# Editing an antibody Fv against translation initiation factor IF-3

The target was translation initiation factor IF-3 from Deltaproteobacteria, a protein that helps the bacterial ribosome begin translation. Its binding site comprised a helical stretch and a neighbouring strand with flanking loops.

Target sequence: MRRRPQKPRPTGASQYRINHQIRIPQIRVIGPEGDQLGIMSPDEARDIAVEAGLDLVEVAPTAKPPVCRIMDYGKFRYEQSKKVSSARSARVEIKTLRMRPKTDTHDMETITRKARSFLEKGDKVRFVMRLRGREQAHISLWITKLNAMVETLNDIATVIQTPRIEGRMITATIEPNNSSSQSSSSSSSSAPSTTTSSSSS

Starting Fv: VH: EVQLLESGGGLVQPGGSLRLSCAASGFTDNSYIETWVRQAPGKGLEWVSSIIVGLGNTYYADSVKGRFTISRDNSKNTLYLQMNSLRAEDTAVYYCAKIDLIFFSSGENDLWGRGTLVTVSS VL: DIQMTQSPSSLSASVGDRVTITCRASQSLGTLLNWYQQKPGKAPKLLIYATSKLQSGVPSRFSGSGSGTDFTLTISSLQPEDFATYYCQQLVTNPLTFGQGTKLEIK

Folding the sequences together gives this model.
Amino acid sequence: MRRRPQKPRPTGASQYRINHQIRIPQIRVIGPEGDQLGIMSPDEARDIAVEAGLDLVEVAPTAKPPVCRIMDYGKFRYEQSKKVSSARSARVEIKTLRMRPKTDTHDMETITRKARSFLEKGDKVRFVMRLRGREQAHISLWITKLNAMVETLNDIATVIQTPRIEGRMITATIEPNNSSSQSSSSSSSSAPSTTTSSSSS
Amino acid sequence: EVQLLESGGGLVQPGGSLRLSCAASGFTDNSYIETWVRQAPGKGLEWVSSIIVGLGNTYYADSVKGRFTISRDNSKNTLYLQMNSLRAEDTAVYYCAKIDLIFFSSGENDLWGRGTLVTVSS
Amino acid sequence: DIQMTQSPSSLSASVGDRVTITCRASQSLGTLLNWYQQKPGKAPKLLIYATSKLQSGVPSRFSGSGSGTDFTLTISSLQPEDFATYYCQQLVTNPLTFGQGTKLEIK
Repeated sequence: MRRRPQKPRPTGASQYRINHQIRIPQIRVIGPEGDQLGIMSPDEARDIAVEAGLDLVEVAPTAKPPVCRIMDYGKFRYEQSKKVSSARSARVEIKTLRMRPKTDTHDMETITRKARSFLEKGDKVRFVMRLRGREQAHISLWITKLNAMVETLNDIATVIQTPRIEGRMITATIEPNNSSSQSSSSSSSSAPSTTTSSSSS
Repeated sequence: EVQLLESGGGLVQPGGSLRLSCAASGFTDNSYIETWVRQAPGKGLEWVSSIIVGLGNTYYADSVKGRFTISRDNSKNTLYLQMNSLRAEDTAVYYCAKIDLIFFSSGENDLWGRGTLVTVSS
Repeated sequence: DIQMTQSPSSLSASVGDRVTITCRASQSLGTLLNWYQQKPGKAPKLLIYATSKLQSGVPSRFSGSGSGTDFTLTISSLQPEDFATYYCQQLVTNPLTFGQGTKLEIK
């Protein structure tokens, strides 16, 4: 049976695996109120969902282990469909930032600054590193380079997709931490002052 | 827990063929460098072949080019090494090994099988 | 292809000794170098990855250092169970070549 891998798309149309479509041996399960139910088999998770009158939905298939949530899938589909059809001026978008394996440090810093700006606006960011023929032999080096850049953004972003080979590209996707405005009282207050010579009493 | 298990080794005459298999449990990720490494009796480790999962690119040691073919069945999560035109110098324990490219930077990588013996002798 | 040269080929040491094994690459590896331990009849076991990072479950007496083309594996206080052959491997480009090995014998 021929089946083409499905690309991620920034649409309201759902492409989620649900219920018996989830065949991975171990999954992380989030309950209907957002409570973490732990790591378990899909059979165990489906039993919990059935007892609650809800569905088991694989919301993060690329996580290790994949993350599933117990929810009313029909209601979720309807709300996603409604959100897409009515949203015109306030949308979460995916911004793509492109680079090459041999992008120098200065240009990488520029890409990182652009990523921070997009994340501050609430956008998701997708990084794409395009590989040329000879570069494909050095895949470990380029995966490591991309992952290092993504890790510098961990203060403001959560990784949706770790660096992954997709055709002749290495890609990664991150999303903003929605709590960054709520966490303004965190450890960033220890930053040194540039006016250390002002010791007037 | 992930384990690798090689199979398909044995005694074969020069000029013969064998197919080695390496089965993995618990992996469905497609971001690995999967390799065959061999060790002749009393000798060091010799890289034989690699496949970059996700790209499909294959690489071979000069000593096996044209005779050996690395391949993968994604649905079975199984790595293969087809060995043709075998020679006495191919006698070795053959290991499969996987380098997990996602975990390489997070600090948990490299899985090795137990090895399977290939003996090429008249 | 990147050639990997280990030194020494073999060495003898006593329990408690500090042991150093070196690995030189024909081209810069950055930090993409692994160290393995292999005991007779067993598969290789990863000790150090990315030059200096200790694999889970590996004793802290093992350490790795270096960059570029010159790399060192150090055992700070040799134990009887460290009697083995040690290999470096570069991970920069295929072929993913190994050093020729260093056999460590305990007096």

None of these binders was made or assayed, and all structures and outcomes were computed. Numbering runs sequentially along each chain rather than by an antibody scheme. Binder residues are marked VH or VL, and unmarked residues belong to the target. Each trial edited the best design so far, called the parent.

## Trial 1: VH p.Leu55Val/p.Tyr59Ile and VL p.Leu32Val/p.Thr93Gln

With VH p.Leu55Val/p.Tyr59Ile and VL p.Leu32Val/p.Thr93Gln, the predicted grip on the target was far looser. In the parent, VH Leu55 lay against Gln136 and Ile165, VH Tyr59 against Ala137, and VL Leu32 against Ser140 and Leu141. VL Thr93 touched His138 and hydrogen-bonded to the Ala137 backbone. The variant could not be placed reliably, and no single edit could be blamed.

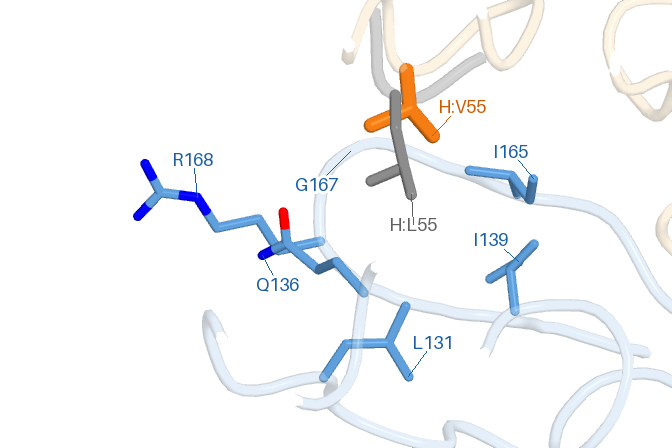
VH p.Leu55Val near Gln136 and Ile165, with the old side chain gray, the new one orange and target residues blue. Dashes in these pictures mark polar contacts in a single prediction; some don't hold up in repeat predictions, and the text doesn't count them.

## Trial 2: VH p.Ile102Asp

VH p.Ile102Asp modified CDR-H3, and predicted affinity fell. The isoleucine had rested on Thr162, whereas the aspartate variant had no dependable pose. A short, charged side chain probably could not replace that nonpolar packing.

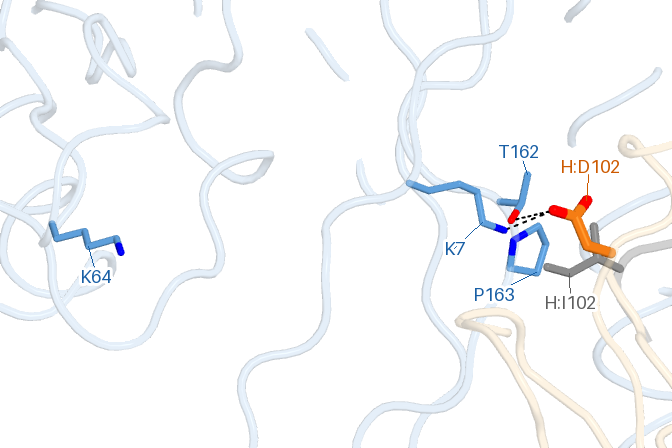
VH p.Ile102Asp with Thr162 and Pro163.

## Trial 3: VH p.Leu55Arg

VH p.Leu55Arg was predicted to render the binder far less potent at binding. The leucine had fitted against Gln136 and Ile165 from CDR-H2, and with arginine the binding mode became uncertain. A long, positive side chain may have suited neither the nonpolar Ile165 nor the nearby Arg168.

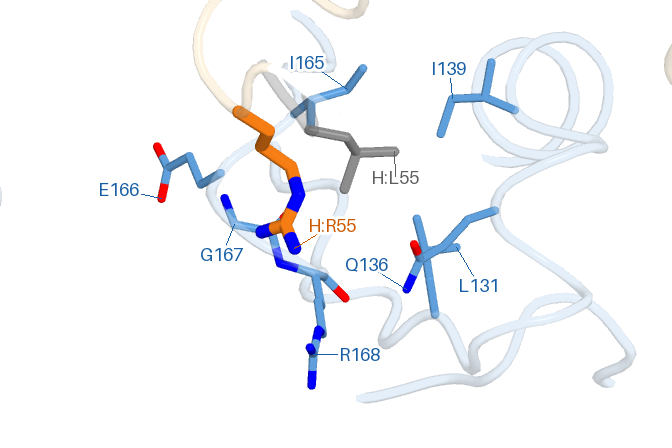
VH p.Leu55Arg among Gln136, Ile165 and Arg168.

## Trial 4: VH p.Asp100Pro

The VH p.Asp100Pro variant's modelled grip was tighter, and it became the parent. Neither residue made lasting contact with the target, but the pose shifted. VH Leu101 gained Ile165 and left Ser140, while VL Leu91 lost its backbone hydrogen bond to Ser140. Proline restricts the backbone, so it may have favored a useful CDR-H3 shape.

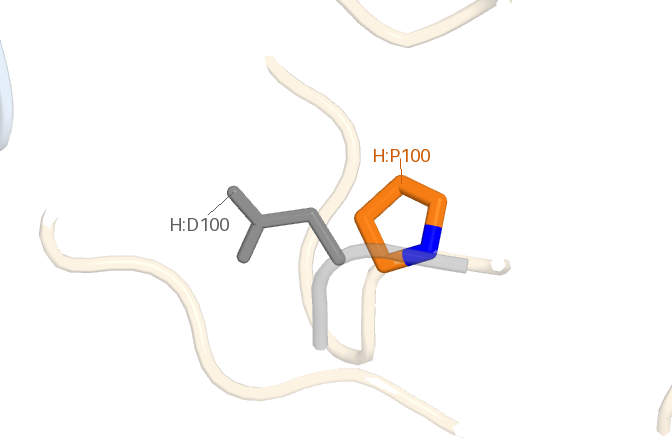
VH p.Asp100Pro, with no target residue close enough to draw.

## Trial 5: VH p.Ser106Lys

With VH p.Ser106Lys, computed affinity fell, and the parent was kept. Neither side chain at this CDR-H3 position engaged the target consistently. VL Leu91 regained its bond to Ser140, but VL Asn94 lost a backbone-to-backbone hydrogen bond with Ala137. That exchange did not clearly explain the decline.

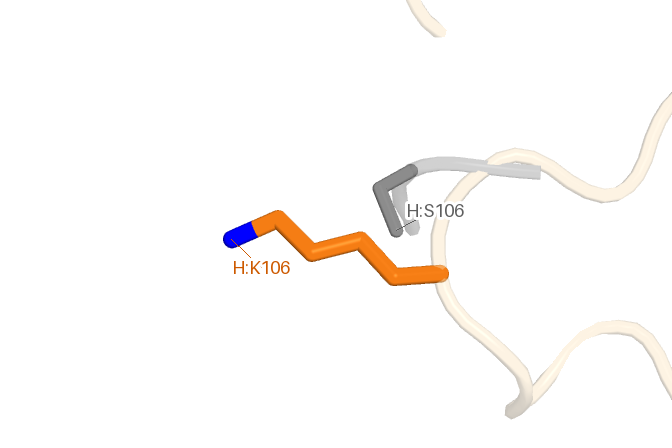
VH p.Ser106Lys, with no target residue in drawing range.

## Trial 6: VH p.Gly54Trp

VH p.Gly54Trp left the binder far less potent at binding in the prediction. The CDR-H2 glycine had only grazed Ile165 and Gly167, and no trustworthy complex emerged with tryptophan. There may have been too little room, or the loop may have needed glycine's backbone freedom.

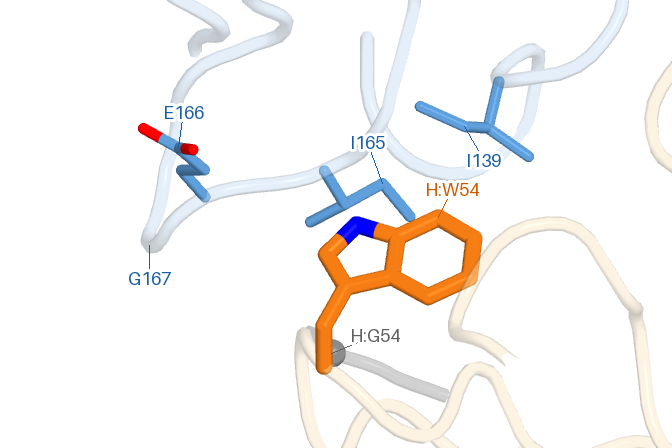
VH p.Gly54Trp beside Ile165, Glu166 and Gly167.

## Trial 7: VH p.Asn30Tyr/p.Ser31Asn/p.Ile102Phe and VL p.Val92Tyr

With VH p.Asn30Tyr/p.Ser31Asn/p.Ile102Phe and VL p.Val92Tyr, the predicted grip was tighter, and all four edits were carried forward. The two CDR-H1 positions had made no stable contact. Now VH Tyr30 and VH Asn31 both lay against Arg164, and the asparagine hydrogen-bonded to the backbone of Pro163 and Ile165. An amide suits such exposed backbone because it can both donate and accept hydrogen bonds.

VH Ile102 had touched Ile143 and Pro163, whereas VH Phe102 covered Ile143, Thr144 and Asn147 along the helix. VL Val92 had merely brushed Ala137 and His138, but VL Tyr92 packed against His138 and Leu141 and made a backbone hydrogen bond to His138.

The pose also moved. VH Leu55 exchanged Ile165 for Arg168, VH Leu101 formed a backbone hydrogen bond to Ser140, and VH Phe104 reached Pro163, while VH Ile33 and VH Ile52 left Ile139. This trial alone could not divide the credit.

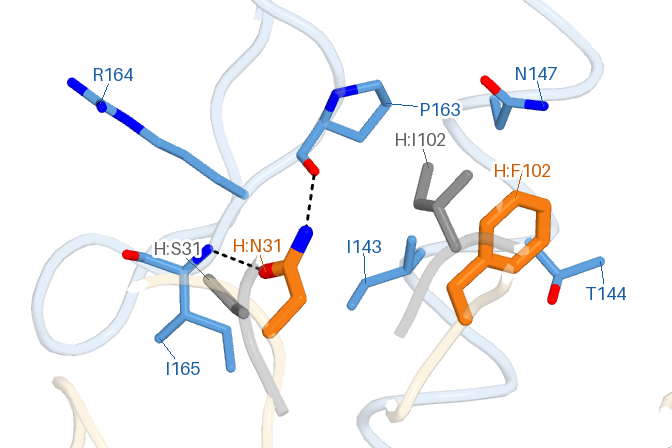
VH p.Ser31Asn/p.Ile102Phe with Ile143, Thr144, Asn147, Pro163, Arg164 and Ile165.

## Trial 8: VH p.Phe104Thr

VH p.Phe104Thr altered CDR-H3, and predicted affinity dropped. The phenylalanine had spanned Asn147, Thr162 and Pro163, but threonine kept only Thr162. It was probably too small to bridge the helix and the adjacent loop.

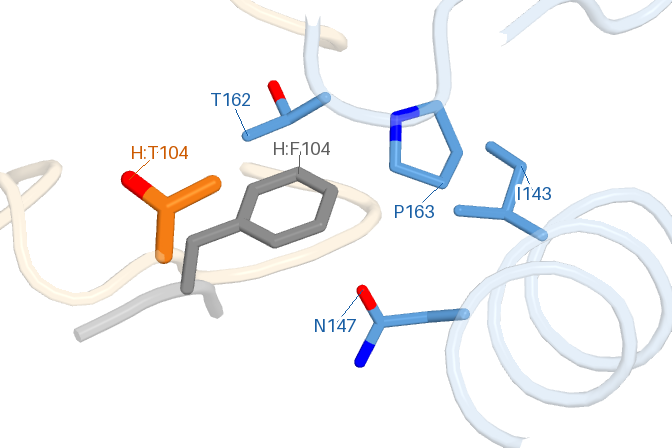
VH p.Phe104Thr with Asn147, Thr162 and Pro163.

## Trial 9: VH p.Leu55Pro

VH p.Leu55Pro was expected to make the binder far less potent at binding. Leucine had contacted Gln136 and Arg168, whereas proline sat against Ile165 and Gly167 in a shifted pose. VH Ile52 regained Ile139, evidently without compensating. Proline's shorter reach and rigid backbone may both have been costly here.

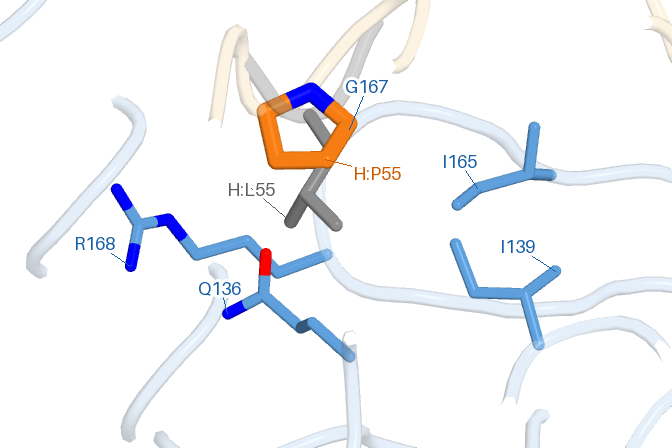
VH p.Leu55Pro among Gln136, Ile165, Gly167 and Arg168.

## Trial 10: VH p.Phe102Ile

The VH p.Phe102Ile variant's computed grip was looser than the parent's. Isoleucine retained Ile143 and Asn147 but lost Thr144, although VH Leu101 picked up Ile143. This reversion isolated one edit from trial 7 and suggested that the broad ring covered the helix better than a branched side chain.

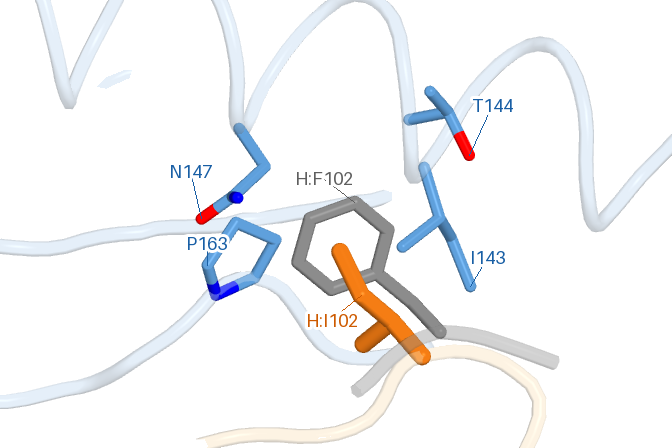
VH p.Phe102Ile with Ile143, Thr144 and Asn147.

## Trial 11: VL p.Leu32Gly

After VL p.Leu32Gly, predicted affinity fell steeply. The CDR-L1 leucine had leaned on Ser140 and Leu141, and the glycine variant found no convincing pose. Removing the side chain probably took away hydrophobic support on this side of the helix.

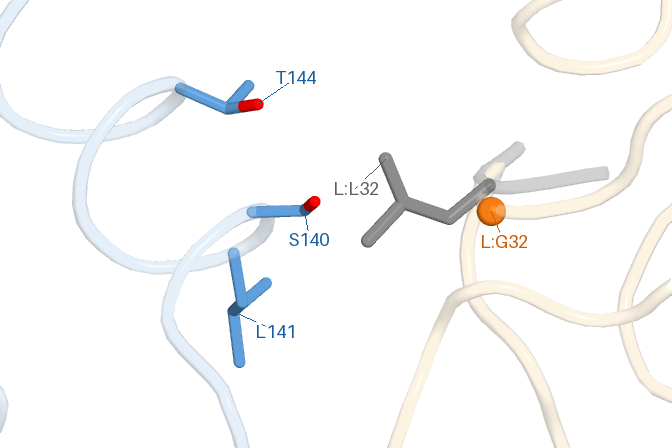
VL p.Leu32Gly beside Ser140 and Leu141.

## Trial 12: VH p.Leu55Val/p.Leu101Tyr/p.Phe104Asp and VL p.Tyr92Leu

Together, VH p.Leu55Val/p.Leu101Tyr/p.Phe104Asp and VL p.Tyr92Leu were predicted to render the binder far less potent at binding. All four replaced interface residues: VH Leu55 at Gln136 and Arg168, VH Leu101 at Ile139 and Ser140, VH Phe104 at Asn147, Thr162 and Pro163, and VL Tyr92 at His138 and Leu141. No reliable pose remained, and the effects could not be separated.

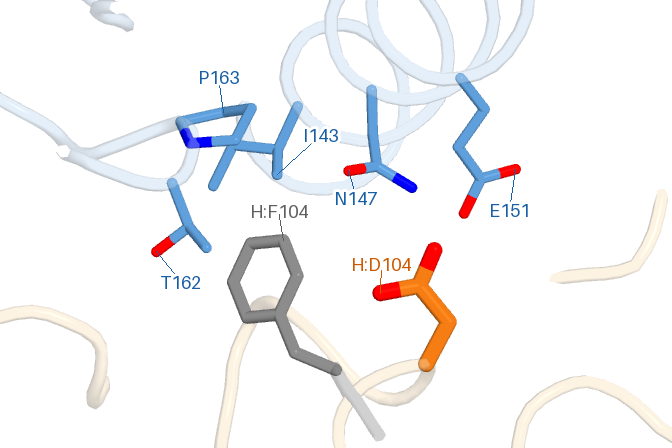
VH p.Phe104Asp with Asn147, Glu151, Thr162 and Pro163.

## Trial 13: VH p.Phe103Ile

The VH p.Phe103Ile variant's predicted grip was tighter, making it the new parent. Neither residue held a steady target contact, so the contacts did not explain the gain. An indirect effect on the neighbouring VH Phe102 and VH Phe104 was possible.

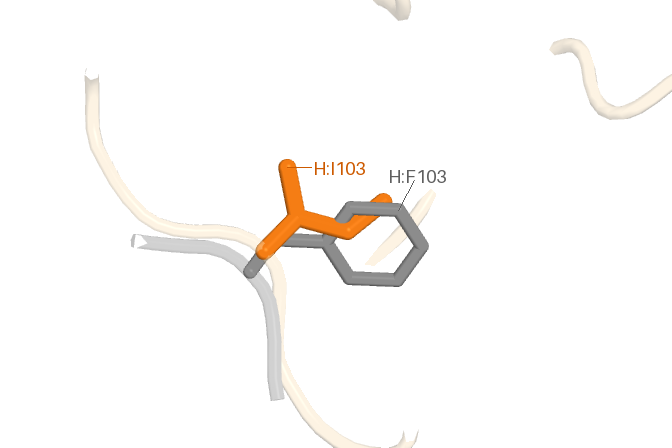
VH p.Phe103Ile, with no target residue near enough to show.

## Trial 14: VH p.Thr28Ser/p.Tyr59Phe/p.Phe104Gln and VL p.Leu91Ile

With VH p.Thr28Ser/p.Tyr59Phe/p.Phe104Gln and VL p.Leu91Ile, modelled affinity fell sharply. VH Gln104 kept none of phenylalanine's packing against Ile143, Asn147, Thr162 and Pro163. VH Leu101 lost Ile139 and its bond to Ser140, and VH Asn31 lost its bond to Ile165. VH position 28 stayed out of contact.

There were also gains: faint contacts firmed up as VH Phe59 settled on Ala137 and VL Ile91 made a backbone hydrogen bond to Ser140, and CDR-H2 added packing at Gln136, Ile139 and Ile165. Losing the VH Phe104 ring was a plausible, though not isolated, cause of the decline.

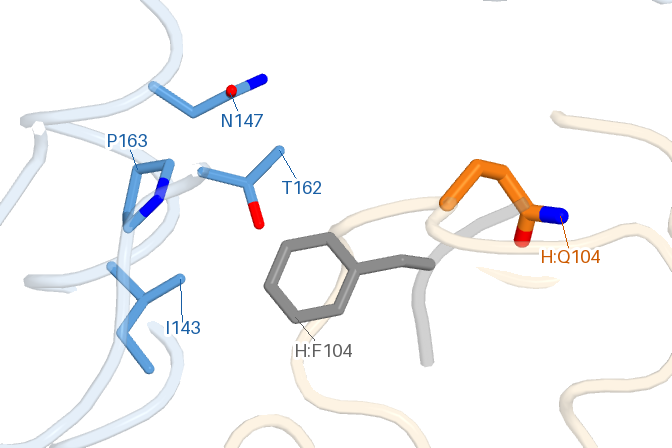
VH p.Phe104Gln with Ile143, Asn147, Thr162 and Pro163.

## Trial 15: VH p.Tyr30Asn/p.Gly54Leu/p.Tyr59Met/p.Phe104Tyr

VH p.Tyr30Asn/p.Gly54Leu/p.Tyr59Met/p.Phe104Tyr made the binder far less potent at binding in the model. The edits removed the ring beside Arg164, added bulk near Gly167, replaced a tyrosine that skimmed Gln136 and Ala137, and added a hydroxyl to the ring between helix and loop. The variant's placement was uncertain. The result echoed the glycine replacement in trial 6 but could not show whether VH Tyr104 alone was tolerated.

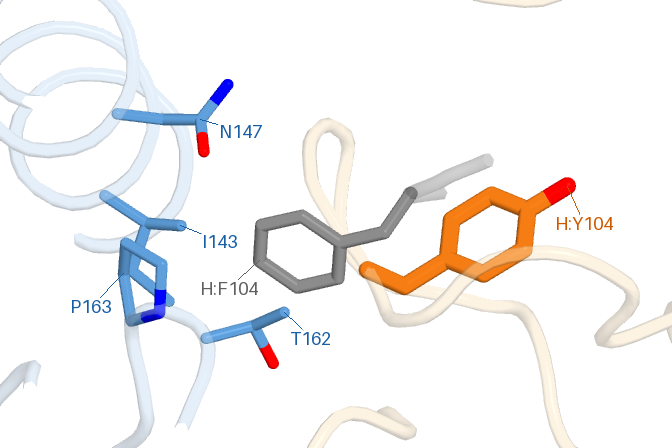
VH p.Phe104Tyr with Ile143, Asn147, Thr162 and Pro163.

## Trial 16: VH p.Phe104Leu

The VH p.Phe104Leu variant's predicted grip was looser, and the parent stood. Leucine kept Thr162 but lost Ile143, Asn147 and Pro163, while VH Tyr59 gained packing on Ala137. Hydrophobicity alone seemed insufficient without the reach and flat face of phenylalanine.

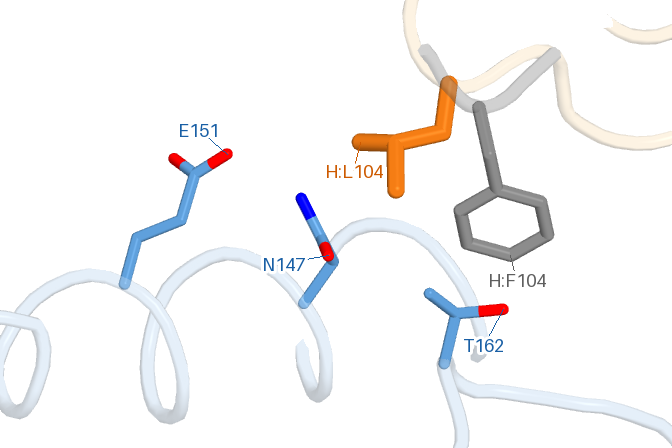
VH p.Phe104Leu near Asn147, Glu151 and Thr162.

## The final design and what the target favors

The best design came from trial 13 and carried VH p.Asn30Tyr/p.Ser31Asn/p.Asp100Pro/p.Ile102Phe/p.Phe103Ile and VL p.Val92Tyr. It was predicted to bind far better than the start, with moderate confidence in the interface.

Final Fv: VH: EVQLLESGGGLVQPGGSLRLSCAASGFTDYNYIETWVRQAPGKGLEWVSSIIVGLGNTYYADSVKGRFTISRDNSKNTLYLQMNSLRAEDTAVYYCAKIPLFIFSSGENDLWGRGTLVTVSS VL: DIQMTQSPSSLSASVGDRVTITCRASQSLGTLLNWYQQKPGKAPKLLIYATSKLQSGVPSRFSGSGSGTDFTLTISSLQPEDFATYYCQQLYTNPLTFGQGTKLEIK

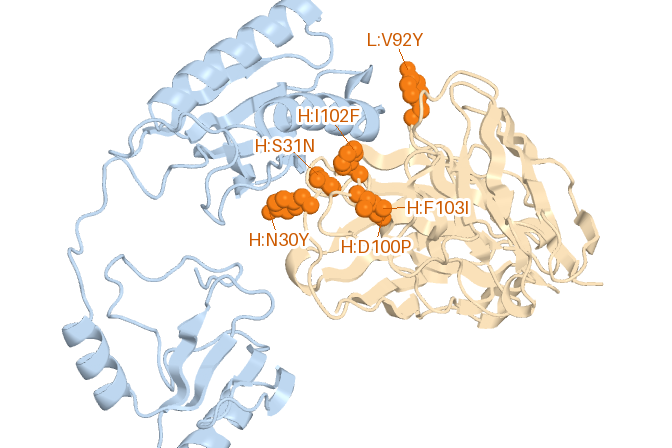
The final complex, with the target pale blue, the binder pale orange and side chains differing from the start as orange spheres.

The predictions favored broad nonpolar cover of the helix and adjacent loop: phenylalanine at VH 102 over Ile143, Thr144 and Asn147, and at VH 104 bridging to Thr162 and Pro163. Leucines suited VH 55, against Gln136 and Arg168, and VL 32, against Ser140 and Leu141. Proline at VH 100 and isoleucine at VH 103 helped without steady target contact.

The favored design also placed VH Tyr30 on Arg164, VH Asn31 along the Pro163 and Ile165 backbone, VL Tyr92 on His138 and Leu141, and VH Leu101 on Ile139, though none was tested alone. Hydrogen bonds from VH Asn57 to Gln136 and from VL Asn94 to Ala137 completed the interface, with VL Thr93 against His138.

The predictions argued against smaller or charged side chains at VH 102 and VH 104, arginine or proline at VH 55, lysine at VH 106, stripping the side chain from VL Leu32, and adding bulk at VH Gly54.